Design review of a helical minibinder for an anticodon-binding domain-containing protein

The site on this anticodon-binding domain-containing protein posed a problem of mixed chemistry. Its largely helical surface set aliphatic and aromatic side chains beside serine, histidine and arginine, so a binder had to cover nonpolar groups while accommodating the polar ones around them.

Target sequence: MLHRAILGSVERFMSVLIEHYAGAFPTWLAPVQAVVIPIADRHLDYAYEVKKTLLATSLPGAQSLRIEIDEARESMQKKIRNAQMQKIPYMLVIGDKEAENGTVAVRRRSGGDLGTLPVSELAERLKTEVLTRSDLA

Starting binder, 75 residues: DEIEELEEKLEELLRRFIMLFNEFMRLISKDPSKRSKKEKEYIPKLVDELFDLYIEIKPVMAELERKERERALAQ

Co-folded model of the target and the binder:
Amino acid sequence: MLHRAILGSVERFMSVLIEHYAGAFPTWLAPVQAVVIPIADRHLDYAYEVKKTLLATSLPGAQSLRIEIDEARESMQKKIRNAQMQKIPYMLVIGDKEAENGTVAVRRRSGGDLGTLPVSELAERLKTEVLTRSDLA
Amino acid sequence: DEIEELEEKLEELLRRFIMLFNEFMRLISKDPSKRSKKEKEYIPKLVDELFDLYIEIKPVMAELERKERERALAQ
């Protein structure tokens, strides 16, 4: 009953989307939706807490947000540049103030800083953007 | 019985998927500069519909494979 060629089209669908978007995926499709960027090594513990909070955000089908941490011992500016070259939709910068206040400084690939947000507010913004399949990142 | 139900559901989903996928592939194979305004507006709608089908198809395929394996082992 089932045709192998049809199943092959399903299996390669995601690869075709990668080519179509040329790597600049909208947030809902992005392989990495946000990268957490600690300014210094002392912020790594908080970076893991931010990732944990974001991964706990409920999405349909037992999905979770796709979040990475840039743990490299490089400057903040280099980490931001690396994320921009990877075309990651969101860059979450964390320093002393953010760790103290439970917040993140949010930069978007599409431009413009969103300023500093509580982690829970960012989680809700990302959830909404994913659920509505917004083309804005 | 359960296997037949899953097979029928999967066949219905796949028929819809391949029709939309073929249209999507046709549209994206054109030079982007030669796409009409209607085609440019339609491509995101195709992506949205194809993705809905994709996320519905994948679990049905997995469950069917699991049930078929269970039946084979019971033989």
């Amino acid at each position: 009953m089932l045709h192998r060629a049809i199943l092959g089209s399903v299996e390669r669908f995601m690869s075709v989307l990668i080519e179509h978007y040329a790597g600049a995926f909208p947030t809902w499709l992005a392989p990495v939706q946000a990268v957490v960027i600690p300014i210094a090594d002392r912020h790594l513990d908080y970076a893991y807490e931010v990732k944990k909070t974001l991964l706990a955000t409920s999405l349909p089908g037992a999905q979770s947000l796709r979040i990475e941490i840039d743990e490299a011992r490089e400057s903040m500016q280099k980490k931001i540049r690396n994320a921009q070259m990877q075309k990651i939709p969101y860059m979450l910068v964390i320093g002393d103030k953010e760790a103290e206040n439970g917040t993140v400084a949010v930069r978007r690939r599409s431009g413009g800083d969103l300023g500093t947000l509580p982690v829970s507010e960012l989680a809700e913004r990302l959830k909404t953007e994913v659920l509505t399949r917004s083309d804005l990142a | 019985d359960e296997i037949e139900e899953l097979e029928e559901k999967l066949e219905e989903l796949l028929r819809r998927f391949i029709m939309l996928f073929n249209e999507f592939m046709r549209l994206i194979s054109k030079d982007p500069s030669k796409r009409s305004k209607k085609e440019k507006e339609y491509i995101p709608k195709l992506v949205d519909e194809l993705f809905d089908l994709y996320i519905e198809i994948k679990p049905v395929m997995a469950e069917l494979e699991r049930k078929e394996r269970e039946r084979a082992l019971a033989q």

The binder met the site with two helices. All structures and effects on binding described here came from computed models of the complex and assessment of their interfaces, with nothing measured. Each mutant was made from, and compared with, the best design up to that point, called the reference.

1. P44H replaced a proline in the binder's second helix that only grazed target D135. Predicted affinity was lower, and the starting design remained the reference. The mutant could not be placed on the target with confidence, so there were no reliable contacts to explain the loss.

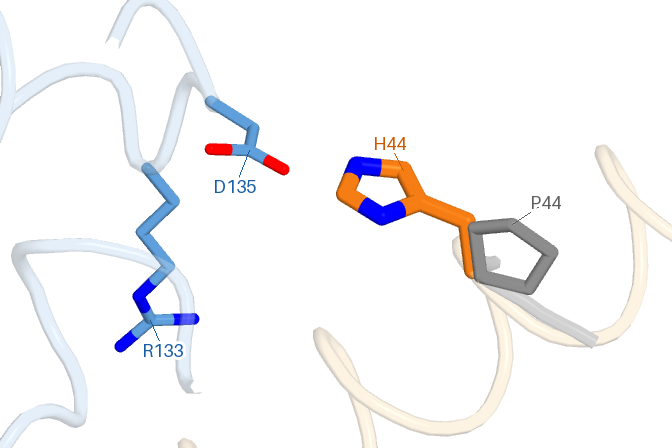
P44H is shown near target R133 and D135, with the old side chain in gray, the new one in orange and target residues in blue. Each close-up shows one of several predicted models, with close polar atoms joined by dashes; some don't hold up in repeat predictions, and the text doesn't count them.

2. F17L exchanged an aromatic ring for a smaller aliphatic group in the first helix, where the phenylalanine lay against target S9, V10 and F13. The replacement lowered predicted affinity and was dropped. No dependable binding arrangement emerged, perhaps because leucine filled the space among those residues less completely than the ring.

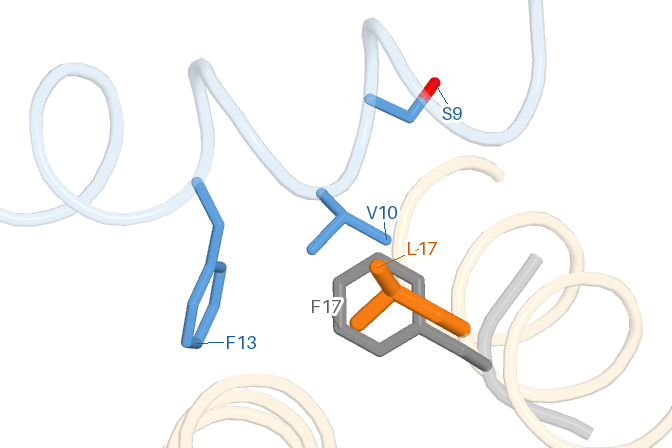
F17L is laid onto the earlier design's pose, beside target S9, V10 and F13.

3. M25Q put an amide in place of a first-helix methionine that rested on target V16. Predicted affinity came out higher, making this mutant the reference. The glutamine only brushed V16, while binder F21 gained contact with that valine and binder F17 lost contact with target S9. A polar group may have suited this spot near target R12, although the contacts offered no clear cause.

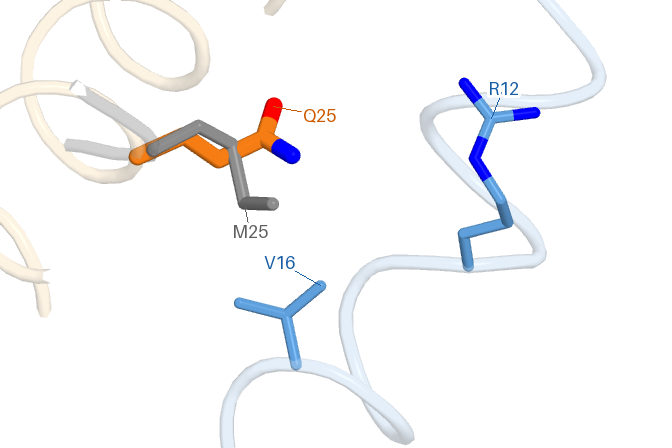
M25Q is shown with target R12 and V16.

4. F51V shrank a second-helix side chain that touched target W28 and L29. The mutant had higher predicted affinity, and the replacement was carried forward. Valine kept both contacts and also reached target F13, while binder L14 lost touch with target L7. The smaller group probably fitted more easily among these bulky residues while still offering them a nonpolar surface.

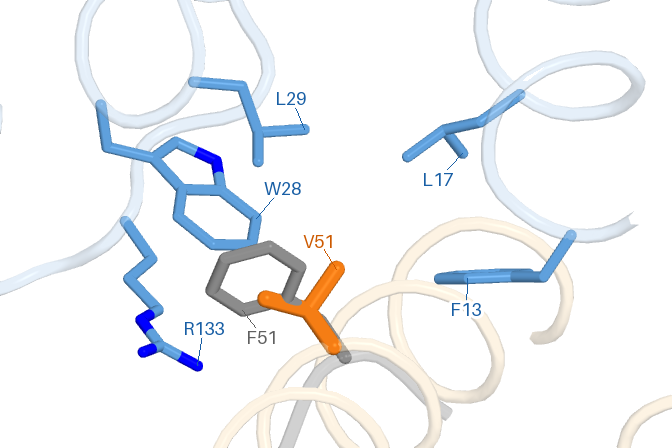
F51V is shown among target F13, L17, W28, L29 and R133.

5. I18D introduced a negative charge into the first helix, where isoleucine had leaned on target I6. Predicted affinity was far lower, so isoleucine stayed. The model of the complex was unreliable. A likely cause was the cost of drawing a carboxylate out of water beside a hydrophobic side chain, and aspartate's weak preference for helices may have added to it.

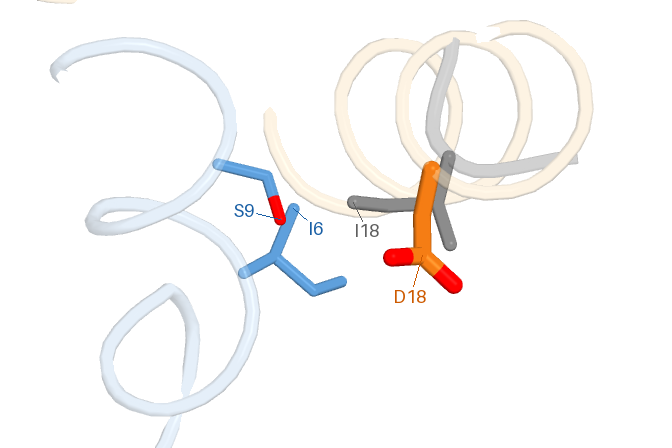
I18D is overlaid on the earlier design's pose, with target I6 and S9.

6. L14A, F21T and I28T reduced three first-helix side chains together. Binder L14 had touched target I6, binder F21 had covered target S9, F13 and V16, and binder I28 had skimmed target V16 and H20. Predicted affinity was higher, and all three entered the reference. The alanine still met I6, binder T21 lay against target R12 and F13, and binder T28 settled on H20. Elsewhere, binder L10 and F24 gained contacts with target I6 and F13 respectively, and binder N22 formed a hydrogen bond to R12. Binder I18, V51 and Y54 lost their respective contacts with target I6, L29 and F13. Smaller side chains may have let the helix seat differently, but no single replacement could be credited.

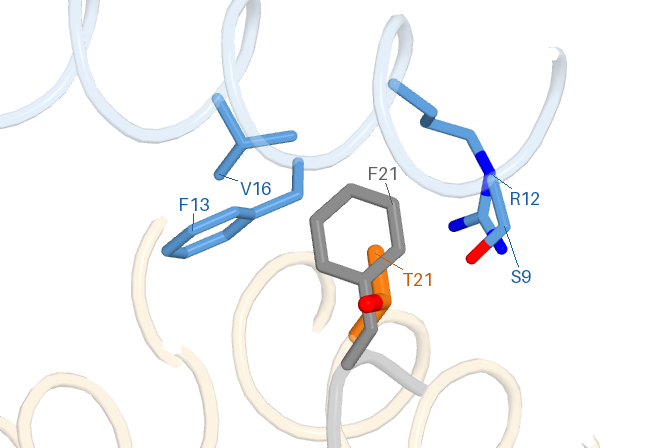
F21T is shown with target S9, R12, F13 and V16.

7. N22D gave a charge to the first-helix residue that was hydrogen-bonded to target R12. Predicted affinity was about the same, and the reference kept asparagine. The aspartate formed a salt bridge with R12. Its added attraction may have been offset by the greater cost of removing water from a charged group.

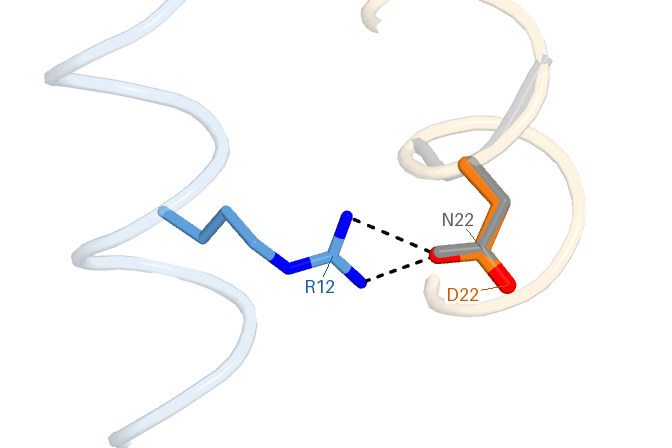
N22D is shown beside target R12.

8. L50G removed a second-helix side chain that lay on target F13. This left predicted affinity essentially unchanged, and leucine was retained. Glycine made only glancing contact with F13, but binder L20 now touched the ring and may have made up for the missing leucine.

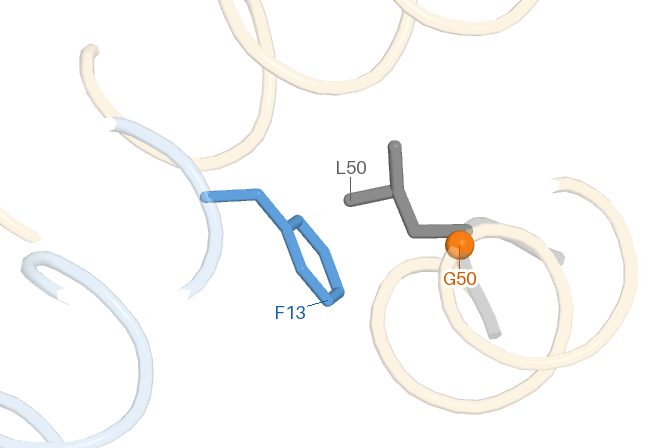
L50G is shown next to target F13.

9. A14I enlarged the first-helix alanine that sat against target I6. The result was a much lower predicted affinity, and the mutant was set aside. Its position on the target was uncertain. Because earlier references had accommodated leucine here, size alone was an incomplete explanation. Isoleucine's branch next to the backbone may have crowded I6, or the triple replacement may have left less room than before.

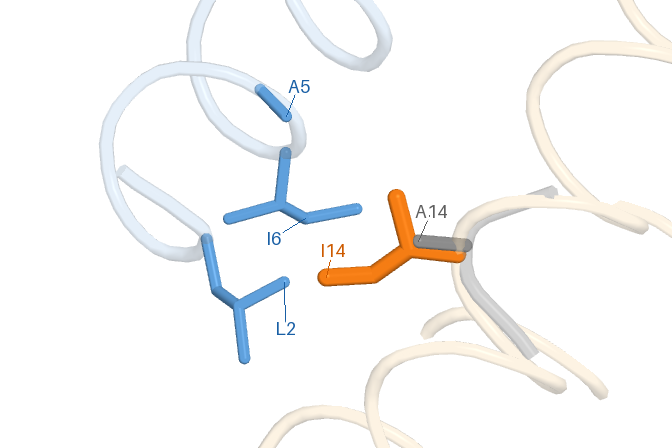
A14I is shown with target L2, A5 and I6.

10. D48Q placed a longer, neutral side chain in the second helix, where aspartate formed a salt bridge with target R133. Predicted affinity fell far below that of the reference, which stood. No trustworthy pose was obtained. Either the lost charge or the added length could have been responsible, and this mutant alone did not distinguish them.

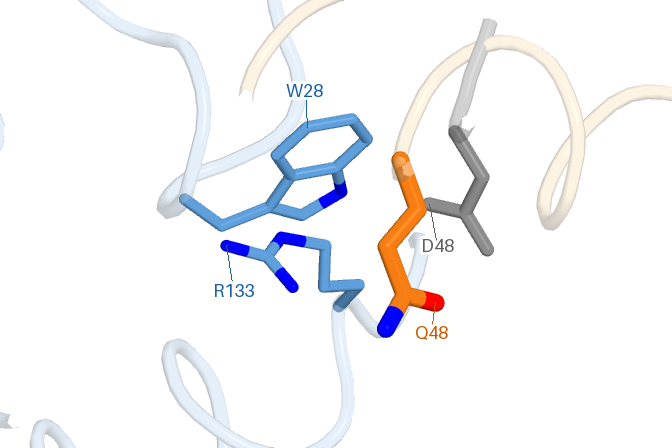
D48Q is shown near target W28 and R133.

11. Q25I substituted a branched hydrocarbon for the first-helix glutamine, which by then hydrogen-bonded to target R12 and touched target V16. With isoleucine, predicted affinity was lower, so glutamine was kept. The new side chain contacted both residues but could not make the hydrogen bond. Binder T21 meanwhile lost contact with R12 and gained a hydrogen bond to target S9. Since glutamine had also outperformed methionine, the position appeared to favor a polar end.

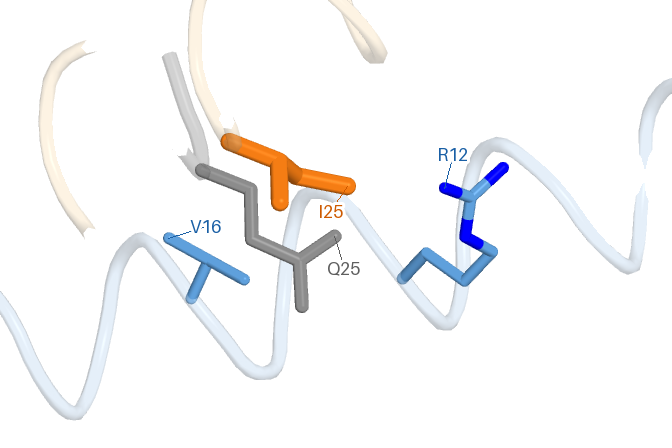
Q25I is shown with target R12 and V16.

12. D48S exchanged the second-helix aspartate, still paired with target R133, for a short hydroxyl-bearing residue. Predicted affinity was higher, and this mutant became the reference. Serine made hydrogen bonds to R133, including one involving backbone, in place of the salt bridge. A negative charge was therefore dispensable here. Taken with D48Q, the result suggested that a short polar group with suitable geometry mattered more.

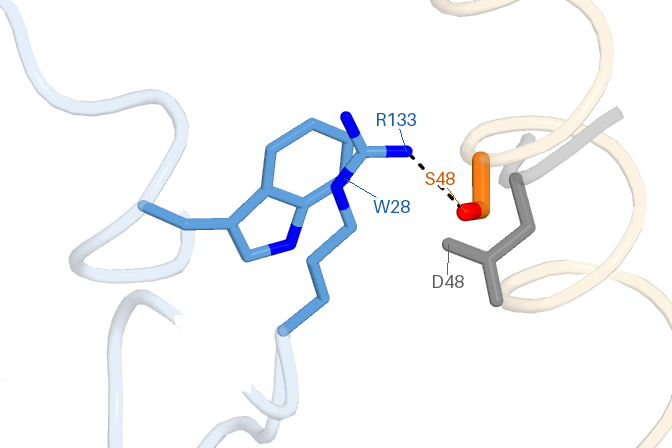
D48S is shown beside target W28 and R133.

13. F17W enlarged the first-helix ring that nestled against target S9, V10 and F13. Far lower predicted affinity followed, and phenylalanine stayed. Tryptophan preserved those contacts and added a hydrogen bond to S9, while binder A14 reached target L2. However, binder T21 lost target R12 and F13, and binder F24 lost target H20. The larger ring probably pushed the following turns of the helix away, costing more than the hydrogen bond returned.

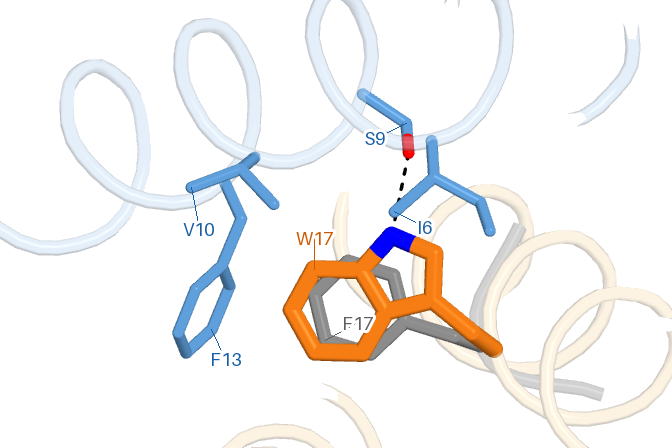
F17W is shown among target I6, S9, V10 and F13.

14. I18T placed a hydroxyl at a first-helix position where isoleucine now touched target A5. Predicted affinity hardly moved, and the reference was unchanged. Threonine hydrogen-bonded to target S9 instead. Binder E11 gained contact with target L2 and binder E65 formed a hydrogen bond to target H3, while binder Q25 lost its packing against target R12. These exchanges seemed to balance, suggesting that the position tolerated neutral polarity much better than it had tolerated aspartate.

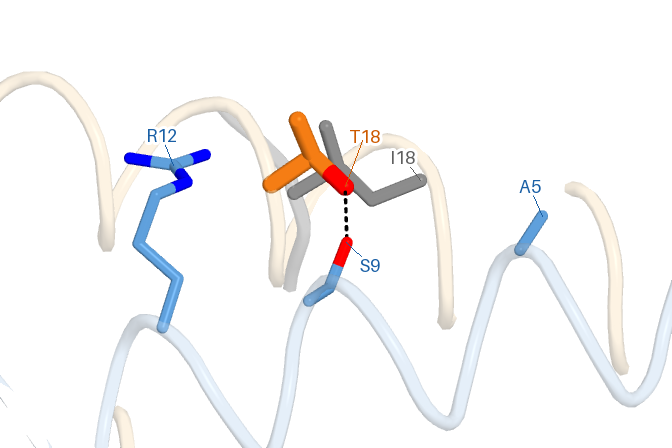
I18T is shown with target A5, S9 and R12.

15. E65A trimmed a second-helix glutamate that lightly touched target H3. There was no appreciable change in predicted affinity, and the replacement was not adopted. Alanine made no persistent contact with the target, consistent with a peripheral position that contributed little.

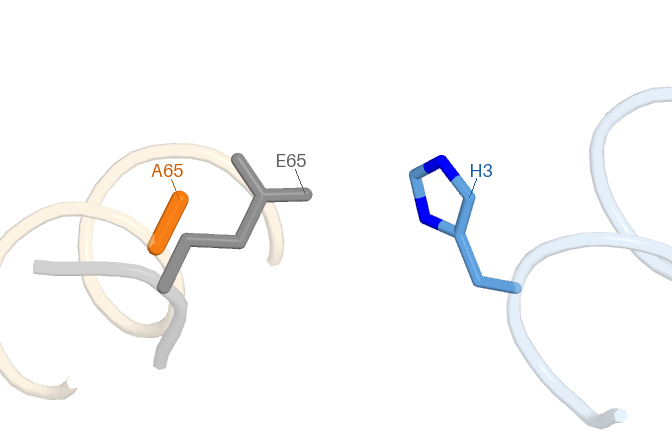
E65A is shown near target H3.

16. Y54W put a larger aromatic group in the second helix, where tyrosine rested on target V10. The mutant roughly matched the reference in predicted affinity, so tyrosine remained. Tryptophan touched the same valine, and its extra surface apparently found no further partner.

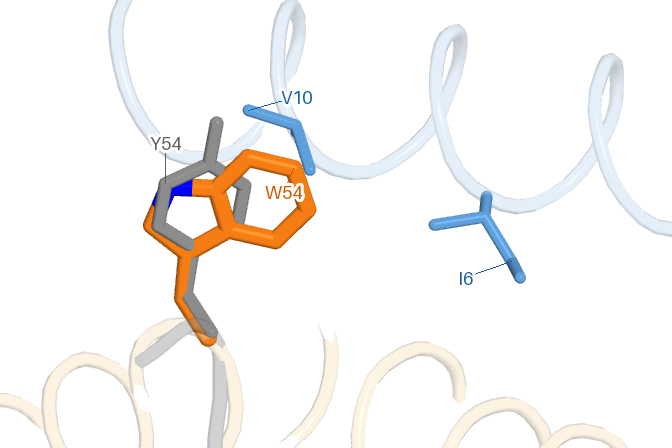
Y54W is shown with target I6 and V10.

17. E7K, F17L and P44H combined two first-helix replacements with one in the second. Binder E7 and P44 had no lasting target contacts, whereas binder F17 lay against target S9, V10 and F13. Predicted affinity was lower, and none of the three was kept. The lysine reached target L2, the leucine retained the ring's partners, and the histidine touched target R133 and D135 and hydrogen-bonded to the R133 backbone. Binder E11 and I18 gained contacts with target L2 and S9 respectively. In exchange, binder T21 and F24 lost target F13, and binder Q25 no longer packed against target R12. Poorer coverage of F13 may have outweighed the additions. F17L and P44H had each been unfavorable in the starting design, but their shares here could not be separated.

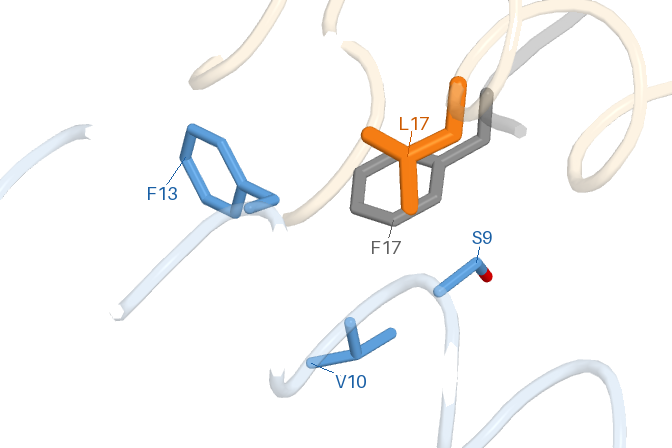
F17L is shown beside target S9, V10 and F13.

18. E65P introduced proline in place of the second-helix glutamate that grazed target H3. Predicted affinity stayed about level, and the reference was retained. Proline had no consistent target contact. Although it usually disturbs helices, any distortion here was probably too far from the main interface to matter.

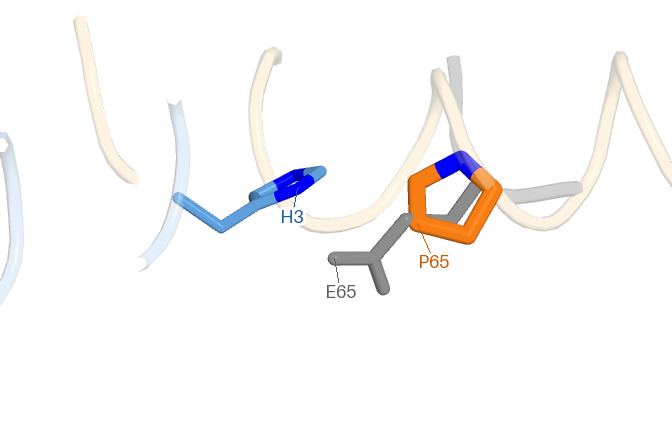
E65P is shown near target H3.

The best design overall was mutant 12, which carried L14A, F21T, M25Q, I28T, D48S and F51V. Its predicted affinity was far higher than that of the starting binder, and its interface was modelled with confidence.

Final sequence: DEIEELEEKLEELARRFIMLTNEFQRLTSKDPSKRSKKEKEYIPKLVSELVDLYIEIKPVMAELERKERERALAQ

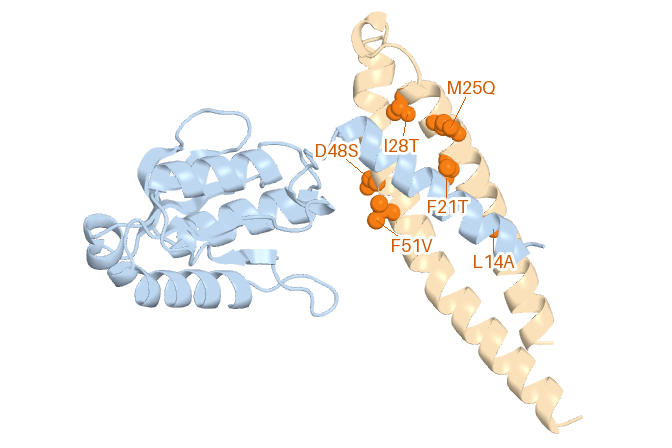
The whole final complex is shown with the target in pale blue, the binder in pale orange and the side chains that differ from the start as orange spheres.

The predictions favored a binder with a nonpolar core of moderate bulk. Phenylalanine at binder position 17 covered target S9, V10 and F13, and fared better than either leucine or tryptophan. Valine was preferred to phenylalanine at position 51, against target F13 and W28. Small residues at positions 14, 21 and 28 were favored as a set. Binder L10, F24, I43, V47 and M61 also supplied packing, though they were never varied.

Around the target's arginines, the models favored glutamine at binder position 25 for R12 and serine at position 48 for R133, which also kept a salt bridge with binder D52. Positions 22, 50, 54 and 65 tolerated the replacements tried without gaining from them. The choices to avoid, on these predictions, were isoleucine at 14, aspartate at 18, a hydrophobic side chain at 25, histidine at 44 and the longer glutamine at 48.